Scientist: The target is a bacterial protein of the bifunctional nuclease family.

Target sequence: MSREHAGMRMEVKGFALDEDTKIPILLLQPPGRDEVLPIWIGPSEASAIALTLSGAEPQRPLTHDLIQRVLEGLDARLLRTEVTALEGNTFLGRLLLDRKGDFVAVDCRPSDGIALALRCGAEIYVPAELFEAQKKRLGPPSGGDDGPADAEDSDAADDDEDDD

Starting binder: QSFFFKVKPGKGAEEALEILERLIREQEKRIEENGEDSEDDKHILVFLKIMYDYAKKSAENDDDPTLGIYFSPFDGKKFLVFIIDL

Predicted complex (target, then binder):
């Protein structure tokens, strides 16, 4: 069953890195919004995504490269990757594939699906309900630590920092 | 309610470069000490080096707000945030 209405298209906005543990966090953002969806990812997925975004050529094929080649060899196309749900503290993902009109859904980690989507040129979707429930603001550098030079920002705080 | 990361003032890409250089050195030392079971550690090092390249390009362009240091307002943890401007 296809969810034609459901998704917000996401772009990879960037990464956050926990300095102490070095655990990478992938940041997804819908166009036109200031909020991001943070997704904790594993080291291999982080390096794969970062390599793809940087345009660097790896010395050896990565796992997601191999998956892309398998899809091509089977004459299959990745239509999109979805981050479908949050169960407990774990985000769930899904690949939607098309093989000559046969649509196949394959469960996956969101990080693997996103890495593959970037390599294949496919879009990434997140249900609006999930995004709205889990979104975070990065907190623009417009707040109180910006210094005493012009500290009168009472007007701007209503819309940007409101968590209603 | 949504969470957000509060931004503490960073000094932009130059401060991020210093932090990344330290993290890279620590990771290289960790790989040397662990030797054989370091596949995840090697992936982390690749990731850090790519982020370093982003920070270096950002430092060469003083106007680029590509990097920042952010803190979680709920646990005080530091996060090094990389915004990829394509």
């Amino acid at each position: 069953m296809s969810r034609e209405h459901a998704g917000m298209r996401m772009e990879v906005k960037g990464f956050a890195l926990d300095e102490d543990t070095k655990i990478p966090i992938l940041l997804l953002q819908p166009p036109g919004r200031d909020e991001v969806l943070p997704i904790w990812i594993g080291p291999s997925e982080a390096s794969a995504i970062a390599l793809t975004l940087s345009g660097a050529e790896p010395q050896r094929p990565l796992t997601h490269d191999l998956i892309q080649r398998v899809l091509e060899g089977l004459d299959a196309r990745l239509l999109r990757t979805e981050v479908t749900a949050l169960e407990g503290n774990t985000f769930l993902g899904r690949l939607l594939l098309d093989r000559k009109g046969d649509f196949v859904a394959v469960d996956c980690r969101p990080s693997d699906g996103i890495a593959l989507a970037l390599r294949c040129g496919a879009e990434i979707y997140v249900p609006a309900e999930l995004f709205e429930a889990q979104k975070k603001r990065l907190g623009p550098p417009s707040g109180g630590d910006d210094g005493p030079a012009d500290a009168e920002d009472s007007d701007a705080a209503d819309d940007d920092e409101d968590d209603d | 309610q949504s969470f957000f990361f509060k931004v503490k003032p960073g000094k932009g890409a130059e401060e991020a470069l210093e932090i990344l250089e330290r993290l890279i050195r620590e990771q290289e030392k960790r790989i040397e000490e662990n030797g054989e079971d370091s596949e995840d550690d090697k992936h982390i090092l690749v990731f850090l080096k790519i982020m370093y390249d982003y920070a270096k390009k950002s430092a060469e362009n003083d106007d680029d707000p590509t990097l920042g240091i952010y803190f979680s307002p709920f646990d005080g943890k530091k996060f090094l945030v990389f915004i990829i401007d394509l």

All structures and binding outcomes here come from computation, not measurement. What does Q1D/K77R/I84F do to the binder?

Colleague: Predicted affinity is essentially unchanged, so the starting design remains the baseline, the best so far. In the binder's second strand, R77 keeps the salt bridge to target D18. F84, like the isoleucine, makes a backbone hydrogen bond to target K13 and rests against G14, F15 and L53. Position 1 makes no lasting contact either way.

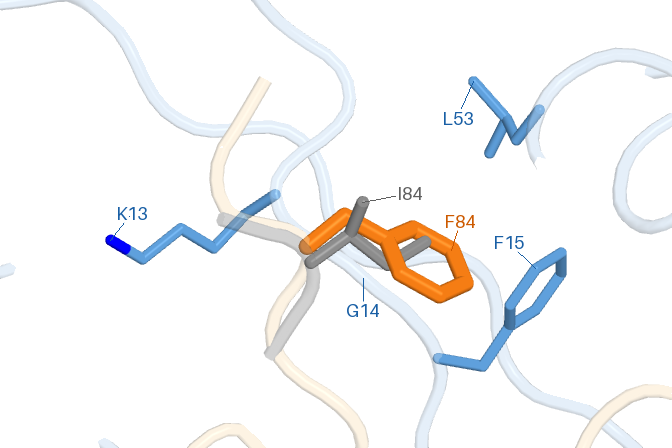
Binder I84F beside target K13, G14, F15 and L53, with the old side chain gray, the new one orange and target residues blue. These views use one predicted model apiece and draw its polar contacts as dashes; some don't hold up in repeat predictions, and the text doesn't count them.

Scientist: How about V7I/D40E/V46P/F47N?

Colleague: It is expected to be a much weaker binder. In the second helix, F47 lies against target F15, P24, A46 and A50, and asparagine trades that nonpolar contact for hydrogen bonds to P43 and S47. Proline at 46 loses target S47 and L51 and may distort the helix. E40 gains hydrogen bonds to target S44 but brings its negative charge near E45. Any of these could contribute.

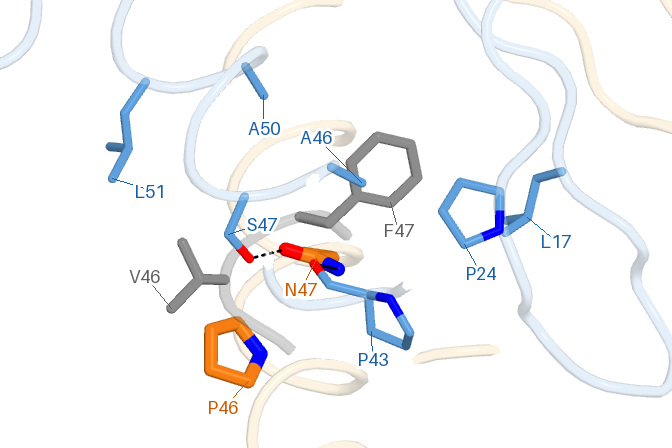
Binder F47N and V46P near target P24, P43, A46, S47, A50 and L51.

Scientist: And S2D/Y54F/L80T?

Colleague: Predicted affinity rises, and this becomes the baseline. F54, in the second helix, settles against target L53 and S54, which tyrosine only grazes. T80 keeps its backbone bond to target L17 and adds a hydrogen bond to E19, while D2 brushes K136. The binder also shifts, bringing its I44 onto target L17 and P24 and giving up some first-helix contacts. No single replacement can take the credit.

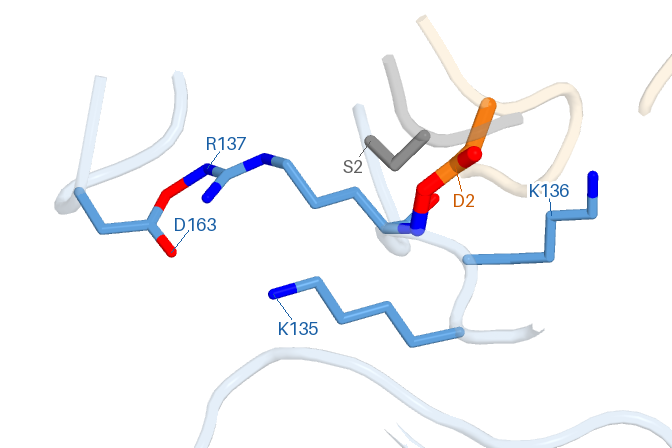
Binder S2D near target K135, K136 and R137.

Scientist: What happens with E15A/R30Y/F71M/I83L?

Colleague: The modelled interaction gets weaker. M71, in the first strand, loses the phenylalanine's contact with target E19, and Y30, in the first helix, loses a light touch on the D20–K22 stretch. L83 still meets target K13, and position 15 stays off the interface. Binder I44 also leaves target L17 and P24, so lost packing is a plausible cause.

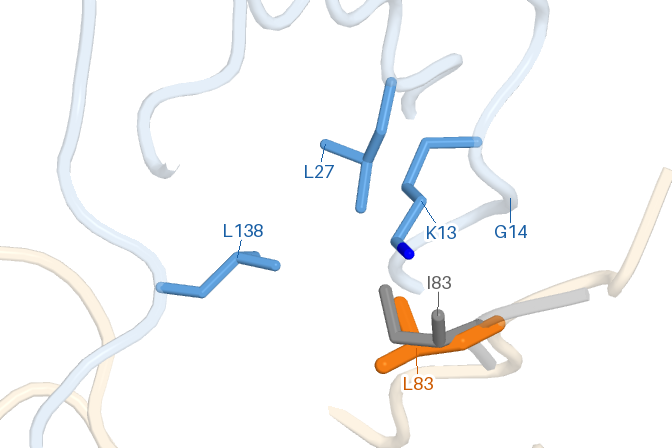
Binder I83L with target K13, G14 and L27.

Scientist: What about F3R/K77R/I84F?

Colleague: It scores about level with the baseline, which stays. R77 turns a slight contact with target D18 into a salt bridge, and F84 adds L53 and another hydrogen bond to K13. Neither residue at position 3 holds the target steadily. The contacts don't explain why these additions bring no predicted gain.

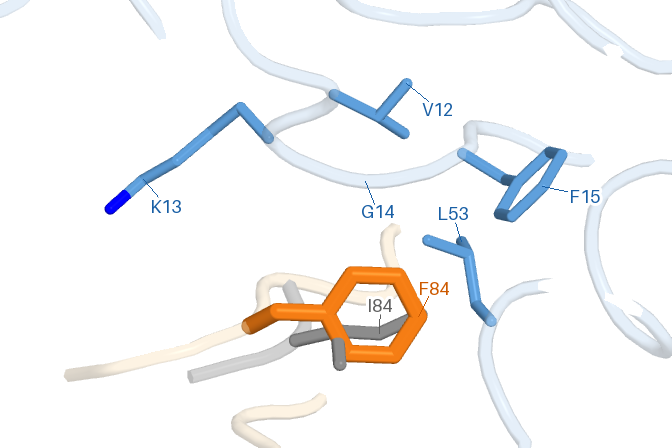
Binder I84F amid target K13, G14, F15 and L53.

Scientist: How does I50V/F71I/F79A/F82W fare?

Colleague: Predicted affinity falls. In the second strand, alanine at 79 cannot reach target I25 as the ring does, and W82 keeps its backbone bond to target F15 but no longer packs against it. I71 loses target E19, whereas V50 retains A50 and L51. The strand probably fits less snugly, since binder K78 also loses its backbone bond to target E19.

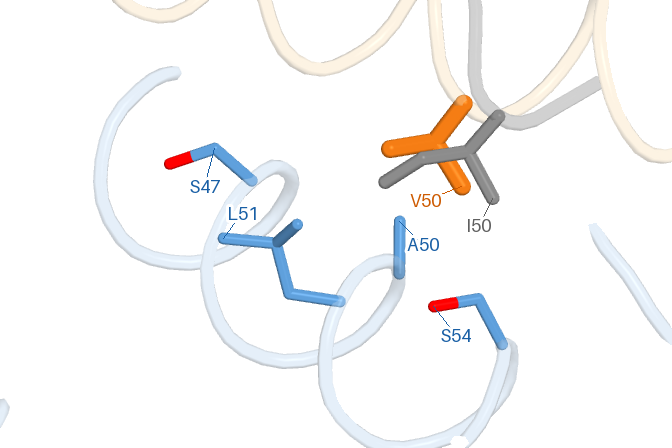
Binder I50V facing target S47, A50, L51 and S54.

Scientist: And V7I/F47W/I83A?

Colleague: This one scores far below the baseline. Tryptophan at 47 keeps target F15, A46 and S47 but exchanges A50 for L17, while binder I44 loses L17. The larger ring may crowd a site that suits phenylalanine. A83 still touches target K13, though with less side chain to offer, and I7 makes no stable contact.

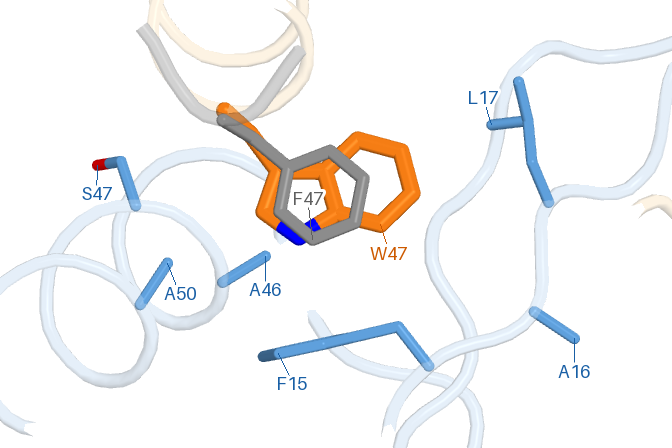
Binder F47W among target F15, L17, A46, S47 and A50.

Scientist: What does F5A/F47N/I50M give?

Colleague: The modelled interaction gets much weaker. N47 hydrogen-bonds to target P43 and S47 but gives up F15 and A50, which suggests that polar bonds are a poor substitute for covering this greasy patch. A5, in the N-terminal loop, also loses a backbone bond to target G139. M50 keeps the isoleucine's partners and adds target S47, making it a less obvious suspect.

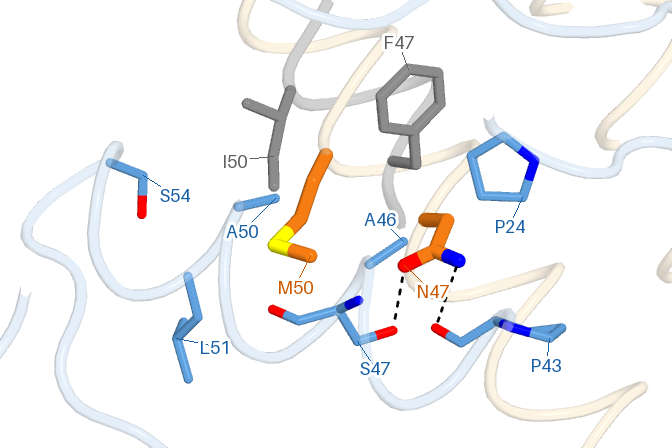
Binder F47N and I50M beside target P43, A46, S47, A50 and L51.

Scientist: How about F4G/K11I/I44G/K57E?

Colleague: It is expected to be a weaker binder. I44, in the second helix, nestles among target L17, K22, P24 and P43, whereas glycine barely reaches P43. Glycine also tends to destabilize helices, so this replacement is the likeliest cause. Positions 4 and 57 have only faint contacts to lose, and 11 has none that last.

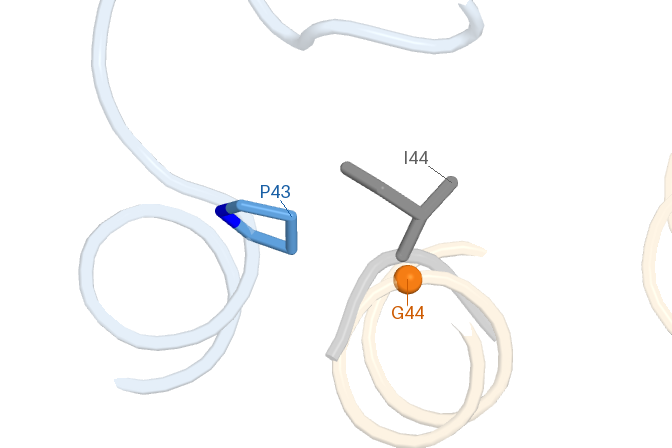
Binder I44G near target P43, with the old binder overlaid on the new pose.

Scientist: And Q1D/K8R/D40A/Y70F?

Colleague: The modelled interaction gets stronger, and these replacements join the baseline. The contacts say little about why. Positions 1, 8 and 70 have no steady target partner before or after, and A40 rests on target P43 as the aspartate does. The binder shifts, and its F4 gains target P140. Alanine may help by favoring the helix and removing a negative charge near target E45, but that is an inference.

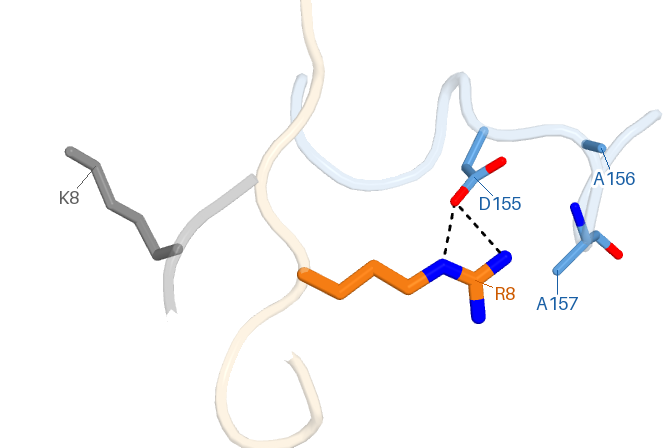
Binder K8R with target D155, A156 and A157, the old binder overlaid on the new pose.

Scientist: What comes of R30Q/A40N/F79L?

Colleague: Predicted affinity falls sharply. In this baseline, R30 hydrogen-bonds to the backbone of target D20 and lies along K22, and the shorter glutamine does neither. L79 keeps target L17, D18 and I25 but loses A16. N40 still meets target P43, though asparagine suits helices less than alanine. Binder F4 and I44 lose packing too, so the cost may be widely spread.

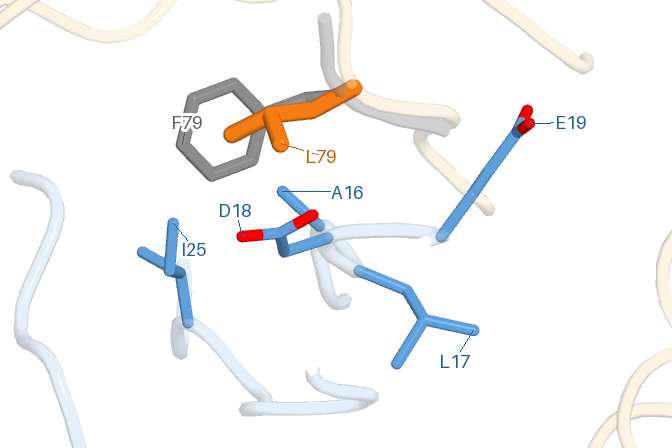
Binder F79L against target A16, L17, D18 and I25.

Scientist: What about F4Y/F5W/I44G/F54L?

Colleague: It is expected to be a far weaker binder. G44 gives up nearly all the isoleucine's packing, and L54 keeps target S54 but loses L53. The N-terminal loop rearranges: Y4 moves to target R137 and P141, while W5 gains P38, W40 and K136, plus backbone bonds to R137 and G139. Those additions apparently cannot offset the losses along the second helix.

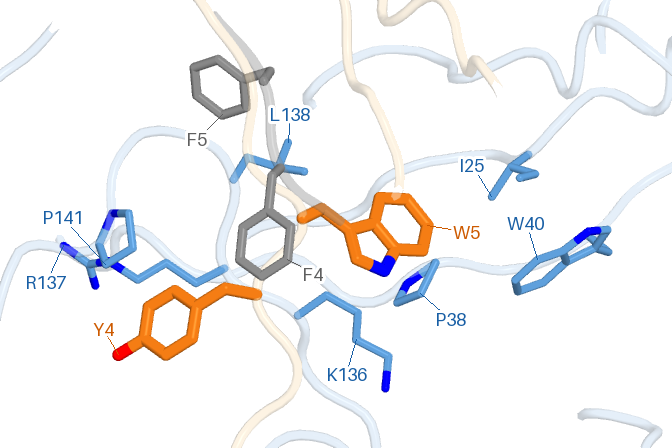
Binder F5W and F4Y near target P38, W40, K136, R137, L138 and P141, with the old binder overlaid on the new pose.

Scientist: How does K6R/L48I/F79W compare?

Colleague: It scores below the baseline. W79 meets the same target residues as phenylalanine, A16, L17, D18 and I25, and R6 loses only glancing contacts with the target's tail. I48 packs against target L17, but binder I44 loses that residue and binder F47 loses target S47. The bulkier ring or the branched isoleucine may push the binder into a poorer fit.

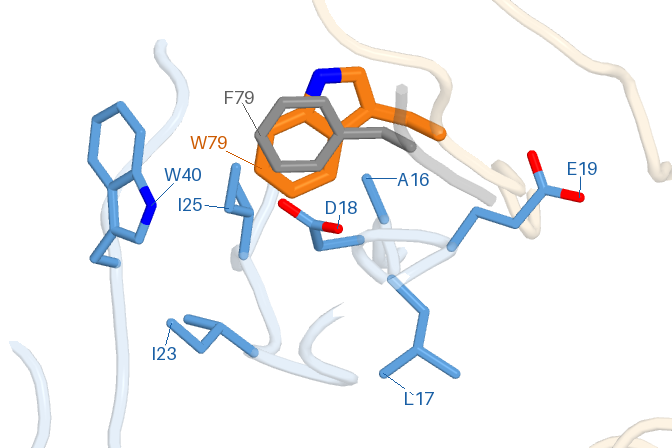
Binder F79W alongside target A16, L17, D18 and I25.

Scientist: And F4V/R8I/I84V/L86N?

Colleague: The modelled interaction gets weaker. V4 loses the ring's hold on target G139 and P140, and polar N86, at the C-terminus, loses the leucine's contact with target L53. V84 preserves both the backbone bond to target K13 and the packing on F15, while position 8 stays unengaged. Reduced nonpolar contact at both ends of the binder is a reasonable explanation.

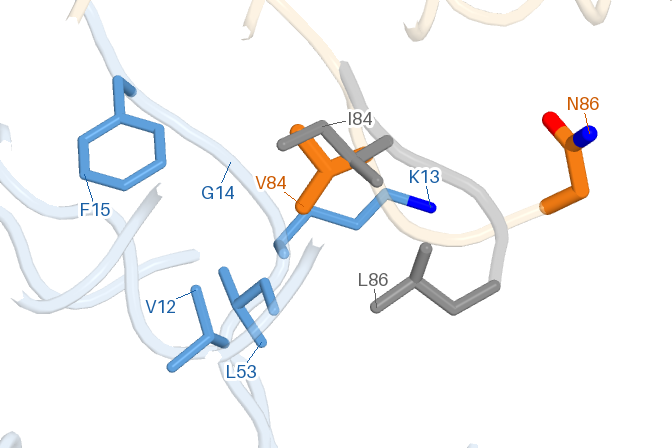
Binder I84V and L86N near target K13, F15 and L53.

Scientist: What does D2A/A40R/F54V/I84L do?

Colleague: Predicted affinity drops steeply. V54 loses target L53 and only skims S54, probably because it is too short. The long, charged R40 loosens the contact with target P43, and A2 scarcely reaches target R137, against which the aspartate sits. L84 keeps the isoleucine's contacts and adds target G14, so the other replacements look more responsible.

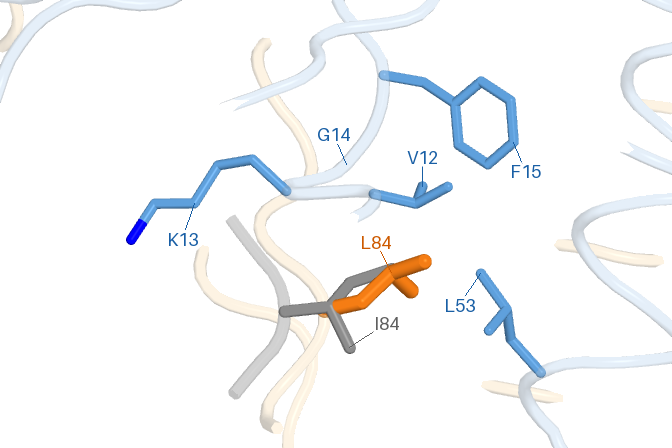
Binder I84L next to target K13, G14 and F15.

Scientist: How about F5T/K6Q/Q27M/F82Y?

Colleague: It scores well below the baseline, by a large margin. T5 loses the packing on target L138 and G139, and binder F4 comes away from that loop too. Y82 loses the backbone bond to target F15 and the packing on L17, perhaps because its hydroxyl fits poorly against nonpolar residues. Q6 only grazes the target, and M27's new packing on target K22 does not appear to compensate.

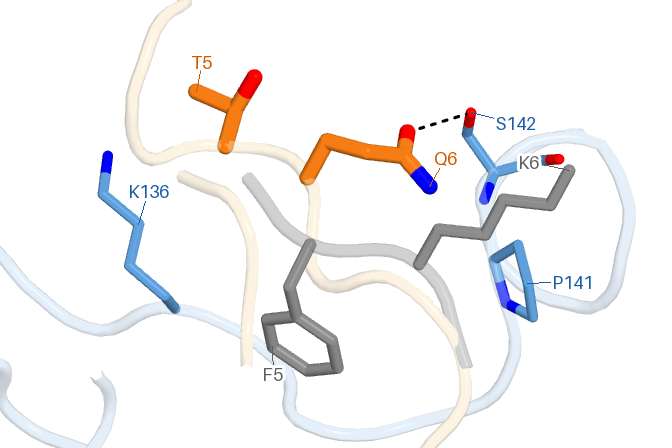
Binder K6Q and F5T near target K136, P141 and S142, with the old binder overlaid on the new pose.

Scientist: Which design is best overall?

Colleague: The one carrying Q1D/S2D/K8R/D40A/Y54F/Y70F/L80T. It is expected to be a much stronger binder than the start, and its interface is predicted with confidence.

Its sequence is: DDFFFKVRPGKGAEEALEILERLIREQEKRIEENGEDSEADKHILVFLKIMYDFAKKSAENDDDPTLGIFFSPFDGKKFTVFIIDL

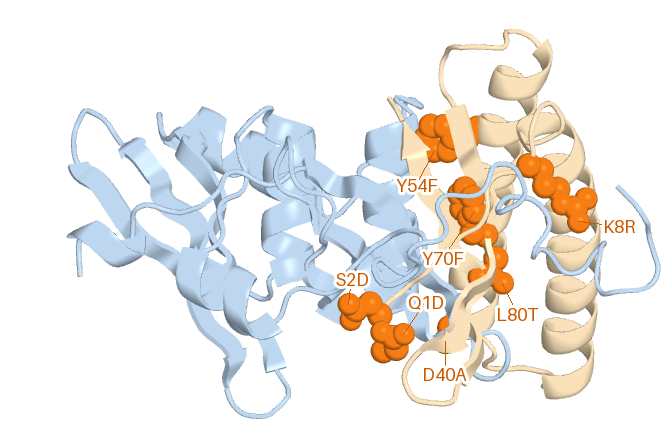
The final complex, with the target pale blue, the binder pale orange and side chains that differ from the start as orange spheres.

Scientist: So what does this target want from a binder?

Colleague: The predictions favor a strand and a helix working together, though replacements come in groups, so each position's role is inferred. Binder K78, T80, F82 and I84 pair by their backbones with the target's K13–E19 strand. Phenylalanine is favored at 79 and 82, and threonine at 80 offers a hydrogen bond to target E19. Position 84 tolerates isoleucine or phenylalanine.

On the helix, the predictions favor small A40 against target P43, branched I44 against L17 and P24, F47 over F15 and A50, nonpolar I50 against L51, and F54 reaching L53. Binder F4 and F5 cover the target's L138–P140 loop, R30 reaches the backbone of target D20, and L86 adds cover on target L53.

They argue against glycine at 44, proline at 46, asparagine at 47, long charged side chains at 40, and smaller residues at 4, 5, 54 or 79. Extra bulk is no remedy, since variants with tryptophan at 47, 79 or 82 all score lower. Close nonpolar fit appears to matter more here than added salt bridges or hydrogen bonds.